The target is the DUF2170 domain-containing protein from Novispirillum itersonii.

Target sequence: MIPPRSSRAQDVRDAAKRWREALVAQGLVKVELWVPTDLKPEAKKLEQALRHRAVITTTPHPSLENAMTMVNEAPWTVQSLKQALEASEAPEVAAMTLSLTPGLDPILCVEMNDFGDLPVYVSVNGMQILASTLLWPVTSEADAAAFNDFALRSHKLMPLSTFGIVTIDGTDYYELFGALSAHATLQDIVVELVTLAENALDVAAARADALAA

Starting minibinder sequence: SFADKVIEESEKFFRKYLPDDIADKALKEVKRIIKKYKGKEYEFLEEIQDVLLNEFGIKANDIFIIYLKAFFKL

This is the structural model for those sequences.
Amino acid sequence: MIPPRSSRAQDVRDAAKRWREALVAQGLVKVELWVPTDLKPEAKKLEQALRHRAVITTTPHPSLENAMTMVNEAPWTVQSLKQALEASEAPEVAAMTLSLTPGLDPILCVEMNDFGDLPVYVSVNGMQILASTLLWPVTSEADAAAFNDFALRSHKLMPLSTFGIVTIDGTDYYELFGALSAHATLQDIVVELVTLAENALDVAAARADALAA
Amino acid sequence: SFADKVIEESEKFFRKYLPDDIADKALKEVKRIIKKYKGKEYEFLEEIQDVLLNEFGIKANDIFIIYLKAFFKL
Repeated sequence: MIPPRSSRAQDVRDAAKRWREALVAQGLVKVELWVPTDLKPEAKKLEQALRHRAVITTTPHPSLENAMTMVNEAPWTVQSLKQALEASEAPEVAAMTLSLTPGLDPILCVEMNDFGDLPVYVSVNGMQILASTLLWPVTSEADAAAFNDFALRSHKLMPLSTFGIVTIDGTDYYELFGALSAHATLQDIVVELVTLAENALDVAAARADALAA
Repeated sequence: SFADKVIEESEKFFRKYLPDDIADKALKEVKRIIKKYKGKEYEFLEEIQDVLLNEFGIKANDIFIIYLKAFFKL
């Protein structure tokens, strides 16, 4: 299977547009919340549950959940990660469409269905998992050197994602990516994927709004 | 300047999402920190983020989006 849609800036813009249109079509509104800092993950889970009208419940037997989050002794491969994601009952994972590219060095493609089918490409190279999504071509920046300097100085303010440049078929694209240990828990990986998708859409929307003004 | 755009974008965000008296205090802190660094680009980013997060509970990604919008409006 060829990877779905080559990773172009049109992919993130199209995903952002589909995402916004899908939310409006579902009758959703943006709500801002003030929560304690340590409860930000719970607020994100609540948002996802409310989007799908799911019931928020506490788990009555947490020891089973603790066992499932135990440190993985063997490093992930994209094949084992795909299998673990397919077996997961987490609601975030139900909104992922998973596929592997063909060949001896496959890439896991994760379409983030709650984020306009945004494609996220996951690879594992020895000790490292990389999750990446494309933003826009470098040539679309009037002053790429200035943007690169800004991005390098400021990306740490964006949680769990950083800017990069990747060359695809001779064209340079900005990307957002995250890097994890190949021994990260499945939960860490799911948080990374969701956060990356949110950041990519927020970044694309902010750029689109700023350029329209 | 980038610093001027950060002030402008910060005020838009604060007025939209914070009560006016809290927005006034947050904006005063942004201006104070920018003046401390004499508007030097990028030296004030971490201190503004720390103050807005710790004293006003503004999320790190919202602060980053303020900076990103400020950059693209130069």

Every structure and every effect on binding described here was computed, not measured.

Round 1 swapped the binder's Ile65 to Leu and Leu68 to Arg, both in its fourth helix. Ile65 had touched the target's Asp202 and Ala206, and Leu68 its Phe150 and Val203. Against the starting design, the variant lost heavily on predicted affinity. No reliable bound arrangement emerged. Forcing a charged arginine against nonpolar side chains was a plausible cause, though Leu65 may have contributed.

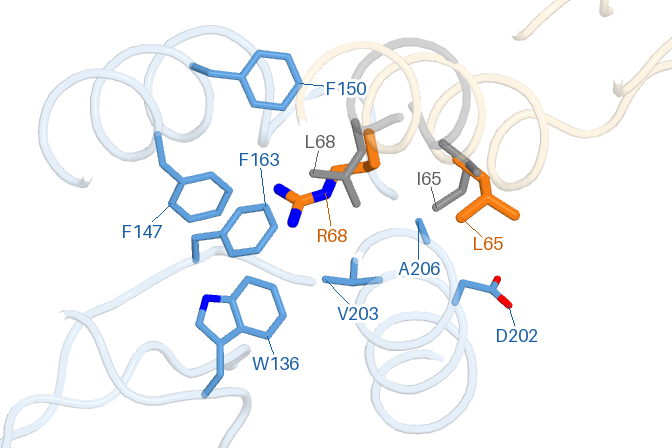
Leu68 to Arg and Ile65 to Leu near target Phe150, Asp202, Val203 and Ala206, with old side chains gray, new ones orange and target residues blue. The close-ups each come from a single predicted structure, whose polar contacts are dashed; some don't hold up in repeat predictions, and the text doesn't count them.

Round 2 changed the binder's Phe2 to Trp, in the first helix, and Leu68 to Asn. Both old residues had rested against the target's Phe150. The predicted outcome was a large loss of affinity, and the binder again could not be placed with confidence. Neutral but polar asparagine had fared no better than arginine, suggesting that position 68 needed a hydrophobic side chain.

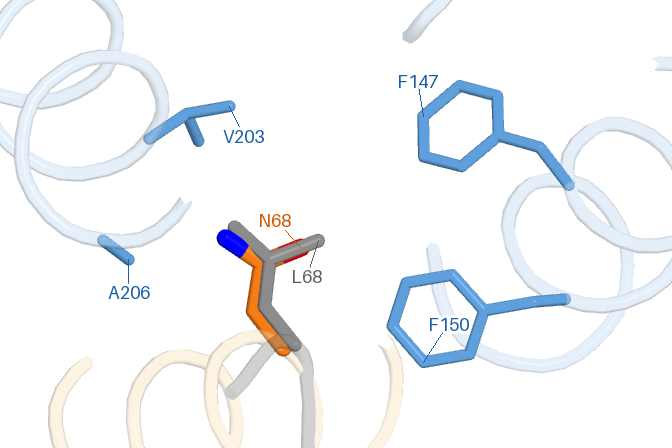
Leu68 to Asn beside target Phe147, Phe150, Val203 and Ala206.

Round 3 swapped Ala60 to Pro and Tyr67 to Phe in the binder's fourth helix. Ala60 had only grazed the target's Leu157, while Tyr67 had met Phe150 and Leu157. With these swaps, the model suggested, the binder may well bind more avidly, and this became the current lead. Pro60 reached the target's Pro159 and Phe67 stayed against Leu157, while the binder's Asn61 gained a hydrogen bond to the target's Asn199. Both swaps plausibly suited this nonpolar patch, but their shares could not be separated.

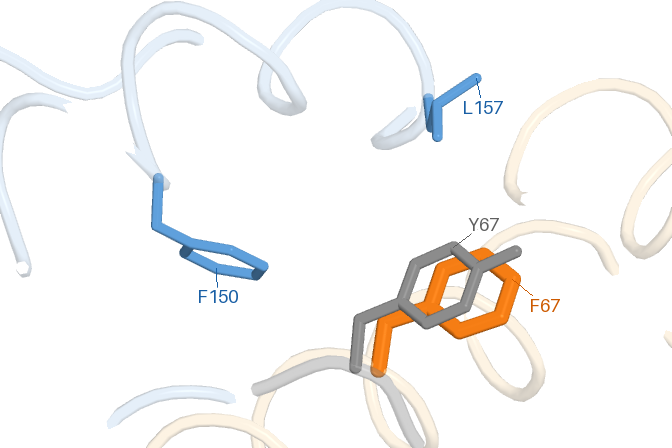
Tyr67 to Phe beside target Phe150 and Leu157.

Round 4 changed Glu46 to Tyr in the binder's third helix and Phe71 to Leu in its fourth. Glu46 had touched the target's Leu157, and Phe71 its Ala146, Phe147 and Phe150. In the prediction, the mutant looked like a step backward. Tyr46 hydrogen-bonded to the target's Arg153 backbone and touched Lys156 and Leu157, but Leu71 no longer reached Ala146. Losing a ring beside the target's phenylalanines may have outweighed the new bond.

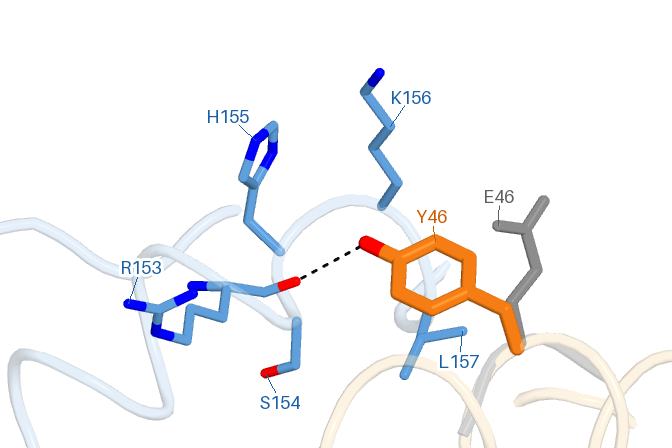
Glu46 to Tyr near target Arg153, Lys156 and Leu157, with the old binder laid onto the new pose.

Round 5 swapped the binder's Phe64 to Thr and Leu68 to Gly. Phe64 had nestled among the target's Phe150, Ser154, Leu157, Met158 and Phe163, and Leu68 against Phe150 and Val203. According to the prediction, this made the binder far worse at holding the target, with no dependable docking position. The swaps probably hollowed out the hydrophobic center of the interface, and glycine may also have weakened the helix.

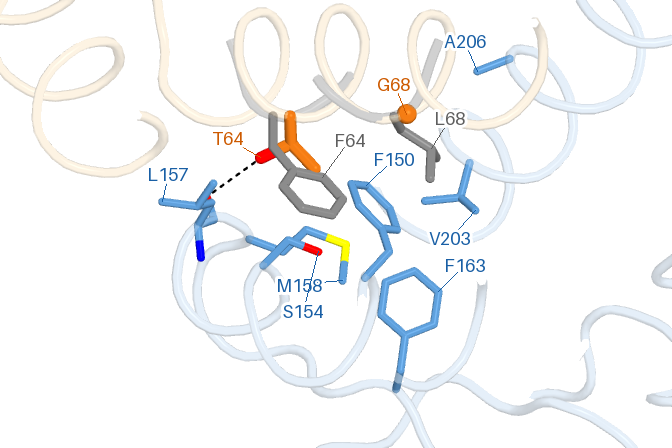
Phe64 to Thr and Leu68 to Gly near target Phe150, Leu157, Met158, Phe163 and Val203.

Round 6 changed the binder's Phe2 to Trp, at its contact with the target's Phe150, and Phe64 to Gln, in the pocket beside it. Relative to the current lead, the pair seemed to strongly disfavor formation of the modelled complex. Trp2 kept its contact. Gln64 hydrogen-bonded to the target's Ser154 but lost Phe150, Met158 and Phe163, and the binder's third helix lost contacts with Leu157. A polar bond was apparently poor compensation for a buried ring.

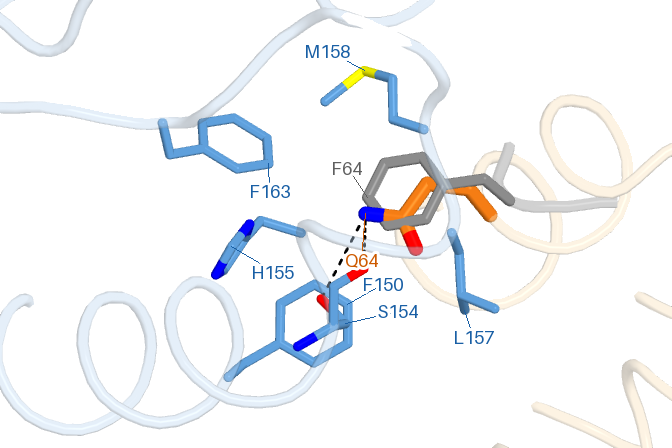
Phe64 to Gln among target Phe150, Ser154, Leu157, Met158 and Phe163.

Round 7 swapped the binder's Glu46 to Asp and Ile65 to Ala. Glu46 had touched the target's Leu157, and Ile65 its Asp202, Val203 and Ala206. Against the current lead, the variant lost on predicted affinity. Neither shorter side chain kept steady contact, and the binder's Asn61 slipped off the target's Pro159. Lost reach was a possible reason, though neither swap could be blamed individually.

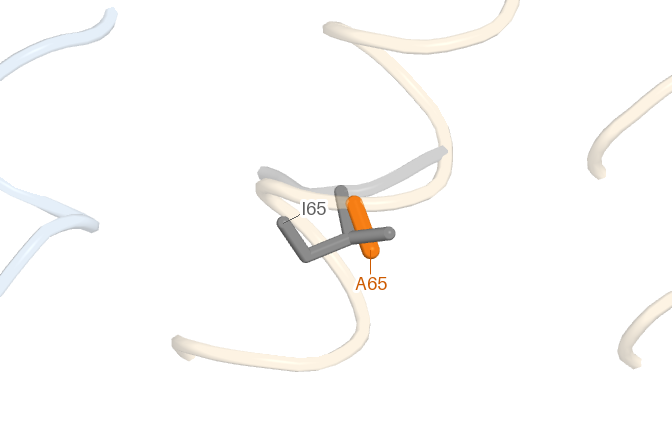
Ile65 to Ala, with the old binder laid onto the new pose and no target residue close enough to draw.

Round 8 changed Tyr42 to Trp in a binder loop and Phe72 to Asp in the fourth helix. Tyr42 had lain against the target's Phe150 and Arg153, and Phe72 against Trp136, Phe147, Arg207 and Ala210. The prediction was a loss of affinity. Trp42 kept the same partners, while Asp72 formed a salt bridge with Arg207 but left Trp136 and Phe147. An exposed charge pair probably could not replace the aromatic packing.

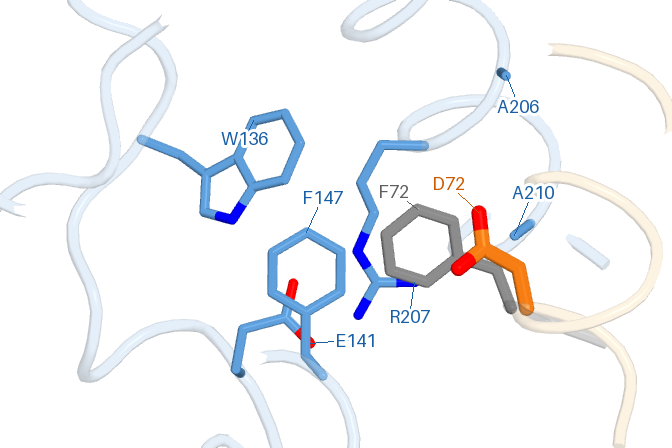
Phe72 to Asp near target Trp136, Phe147, Arg207 and Ala210.

Round 9 swapped the binder's Phe64 to Tyr and Phe72 to Tyr. The first ring had filled the target pocket lined by Ser154, Met158 and Phe163, and the second had sat by Trp136, Phe147 and Arg207. With these swaps, the binder was expected to bind more avidly, and it became the current lead. Tyr64 kept its packing and hydrogen-bonded to Ser154. Tyr72 left Trp136 but kept Phe147 and hydrogen-bonded to the target's Glu141 and Arg207. The likely advantage was adding polar bonds without giving up the rings.

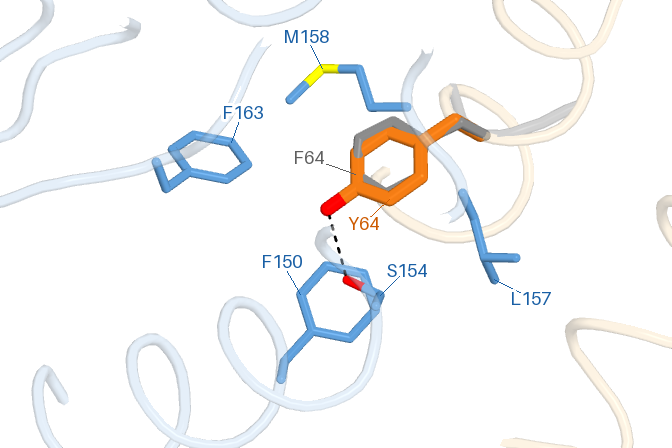
Phe64 to Tyr among target Phe150, Ser154, Leu157, Met158 and Phe163.

Round 10 changed Leu45 to Met in the binder's third helix and Tyr64 back to Phe. Leu45 had touched the target's Leu157, and Tyr64 had bonded to Ser154. The modelled mutant looked like a wash, so the current lead stayed. Met45 touched both Leu157 and Ser154, and Phe64 kept the packing without the hydrogen bond. Unless Met45 masked a loss, the hydroxyl at 64 mattered little, pointing to Tyr72 as the likelier source of the previous gain.

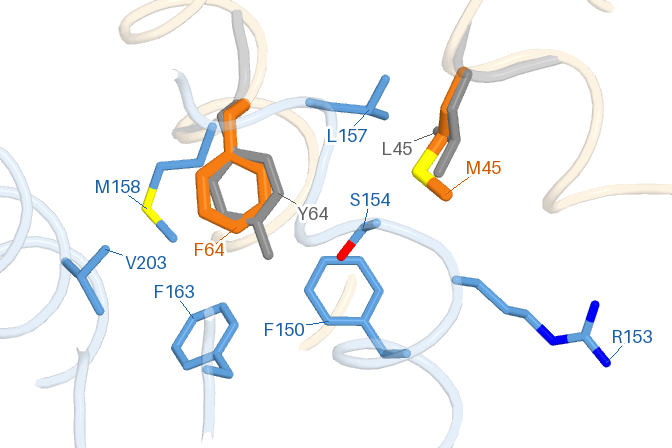
Tyr64 to Phe and Leu45 to Met near target Ser154, Leu157, Met158 and Phe163, with the old binder laid onto the new pose.

Round 11 swapped the binder's Tyr64 to Ile and Tyr72 to Ile. Tyr64 had reached the target's Phe150 and Phe163, Tyr72 its Phe147, and both had made hydrogen bonds. The prediction had this binder much worse at holding the target. The isoleucines lost those bonds and aromatic partners, although Ile72 picked up the target's Leu211. Hydrophobicity alone seemed insufficient without a ring's length and flat face.

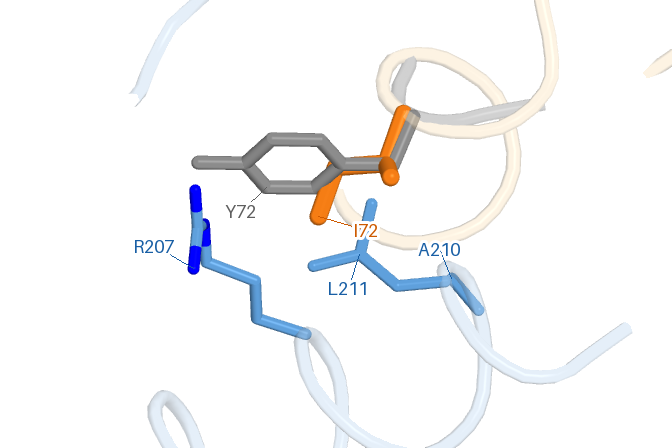
Tyr72 to Ile near target Arg207, Ala210 and Leu211, with the old binder laid onto the new pose.

Round 12 changed the binder's Phe2 to Val and Tyr72 back to Phe. Phe2 had touched the target's Phe150, and Tyr72 had bonded to Glu141 and Arg207. Relative to the current lead, the swaps were predicted to disfavor complex formation sharply. Phe72 regained the target's Trp136 but lost the hydrogen bonds, while Val2 and the binder's Phe67 both came away from Phe150. Since earlier leads had tolerated Phe72, uncovering Phe150 probably added to the damage.

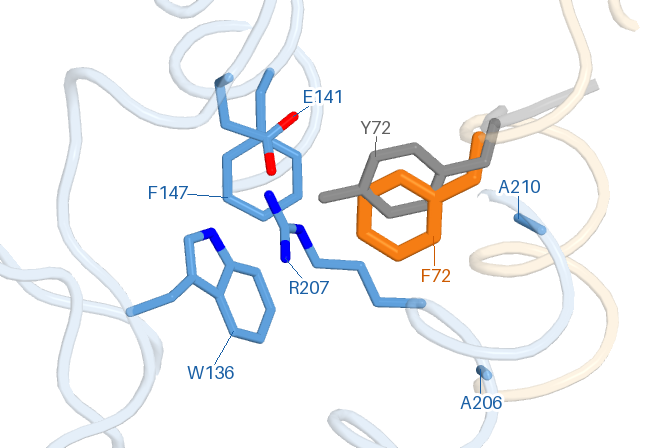
Tyr72 to Phe near target Trp136, Glu141, Phe147 and Arg207.

Round 13 swapped the binder's Tyr64 to Gln and Phe71 to Tyr. Tyr64 had filled the target pocket by Ser154, and Phe71 had covered Ala146, Phe147 and Phe150. Against the current lead, the variant lost badly on computed affinity. Tyr71 kept its neighbors and added a hydrogen bond to the Phe147 backbone. Gln64 still bonded to Ser154 but otherwise touched only Met158. As in round 6, the underfilled pocket was the likelier cause.

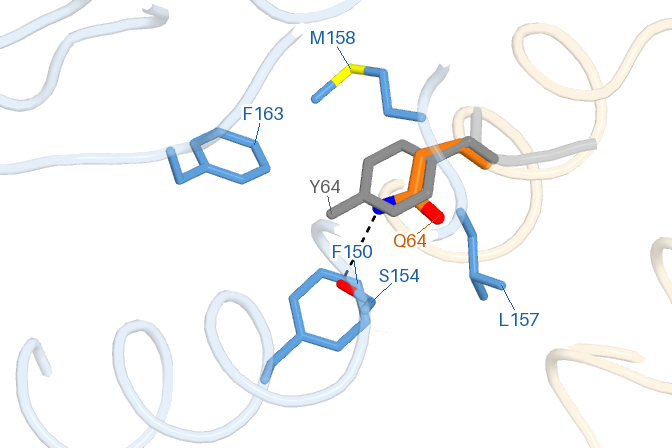
Tyr64 to Gln among target Phe150, Ser154, Leu157, Met158 and Phe163.

Round 14 changed the binder's Glu46 to Arg and Tyr72 to Val. Glu46 had touched the target's Leu157, and Tyr72 had spanned Glu141, Phe147, Arg207 and Ala210. The computed outcome was a drop in affinity. Arg46 kept Leu157, but Val72 reached only Ala210 and Leu211, and the binder's Leu68 lost the target's Phe150. Valine was probably too short for the site, and it could offer no side-chain hydrogen bond.

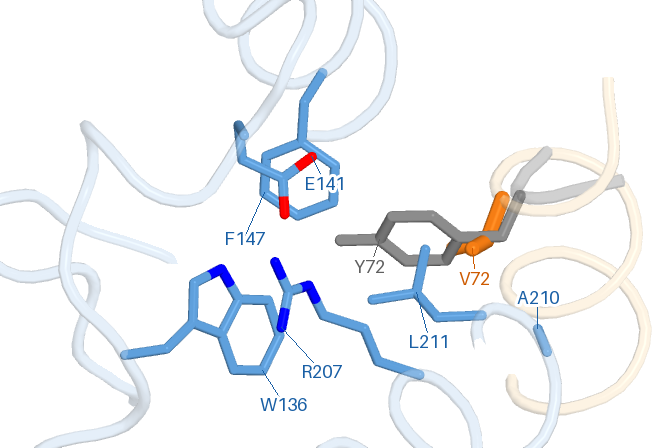
Tyr72 to Val near target Glu141, Phe147, Arg207, Ala210 and Leu211.

Round 15 swapped the binder's Phe2 to Ser and, in the third helix, Gln49 to Lys. Phe2 had leaned on the target's Phe150, and Gln49 had hydrogen-bonded to its Leu157 backbone. With this pair, the model indicated, the binder may well bind far less avidly. Ser2 made no lasting contact, and Lys49 touched Leu157 without the bond. Either loss could have mattered, but the result echoed round 12, where position 2 had also shrunk.

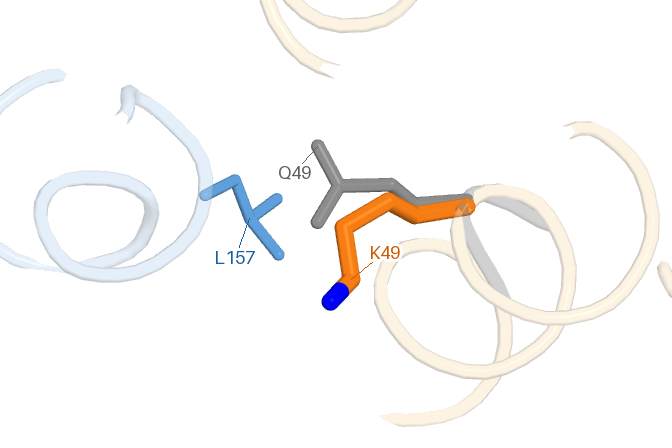
Gln49 to Lys beside target Leu157.

Round 16 changed Asn61 to Met and Ile65 to Ala in the binder's fourth helix. Asn61 had touched the target's Pro159 and bonded to Asn199, while Ile65 had met Asp202, Val203 and Ala206. In the prediction, the mutant looked like an improvement, and it became the current lead. Met61 lay along Met158, Pro159 and Asn199, and Ala65 just brushed Ala206. The binder's Tyr64 now reached the target's Val203, and its Lys69 formed a salt bridge with the target's Asp209. Ala65 had been part of a loss in round 7, so any benefit probably depended on context, perhaps by making room as methionine extended the nonpolar packing.

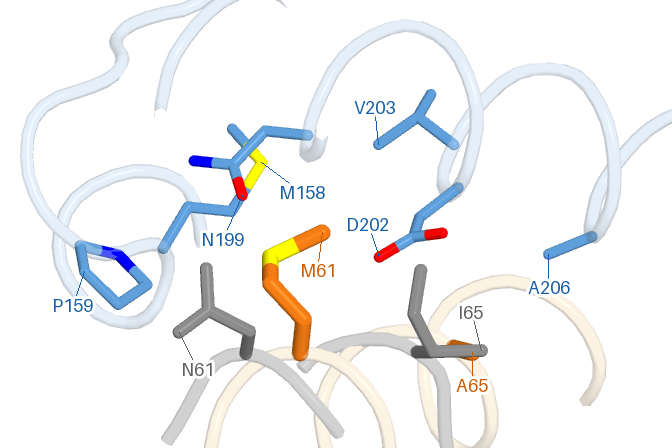
Asn61 to Met and Ile65 to Ala near target Met158, Pro159, Asn199, Val203 and Ala206.

Round 17 swapped the binder's Met61 to Tyr and Ala65 to Leu. Met61 had lain along the target's Met158, Pro159 and Asn199, with Ala65 skimming Ala206. According to the prediction, this left the binder far worse at holding the target. Tyr61 added the target's Asp202 and Leu65 touched Val203. However, the binder's Pro60 lost Pro159, and its Tyr64 lost Phe163 and the Ser154 bond. The extra bulk, one helical turn apart, may have pried the helix from its seat.

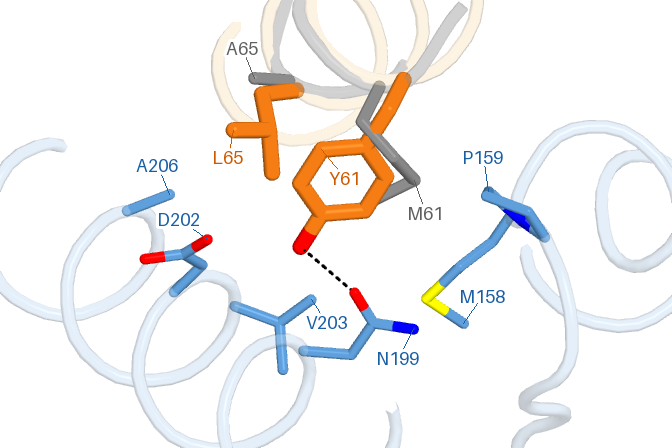
Met61 to Tyr and Ala65 to Leu near target Met158, Pro159, Asp202 and Val203, with the old binder laid onto the new pose.

The best design overall came from round 16 and carried Ala60 to Pro, Asn61 to Met, Phe64 to Tyr, Ile65 to Ala, Tyr67 to Phe and Phe72 to Tyr. It was predicted to bind far better than the start, with a confidently modelled interface.

Final sequence: SFADKVIEESEKFFRKYLPDDIADKALKEVKRIIKKYKGKEYEFLEEIQDVLLNEFGIKPMDIYAIFLKAFYKL

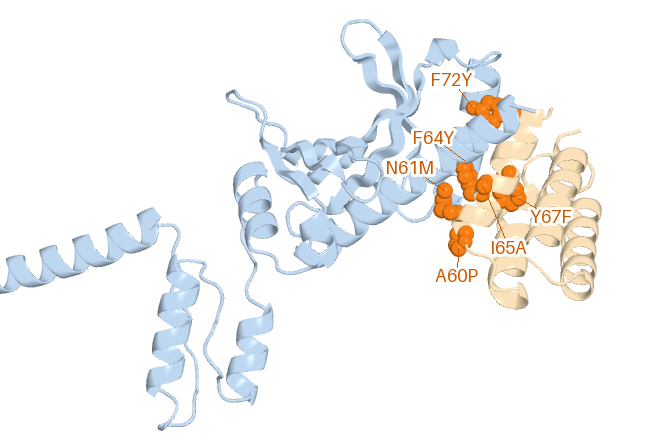
The whole final complex, with the target pale blue, the binder pale orange and side chains that differ from the start as orange spheres.

For this target, the predictions favor a binder helix that covers the nonpolar surface around Phe147, Phe150 and Leu157, with polar bonds at its edges. Binder position 64 wants Phe or Tyr to fill the pocket by the target's Met158 and Phe163. Position 68 appears to need a hydrophobic residue such as Leu, and position 72 does best with Tyr, which joins ring packing to hydrogen bonds with the target's Glu141 and Arg207.

Around these anchors, the predictions favor Phe at binder positions 2, 67 and 71 against the target's Phe150, and Gln49 bonded to its Leu157 backbone. They also favor Pro60 and a flexible Met61 by the target's Pro159, paired with a small residue at 65. Because the swaps came in pairs, these preferences are inferences. The things to avoid are polar or tiny residues at 68, non-aromatic ones at 64 and 72, small ones at 2, added bulk at 61 and 65 together, and trading a well-buried ring for a hydrogen bond or salt bridge.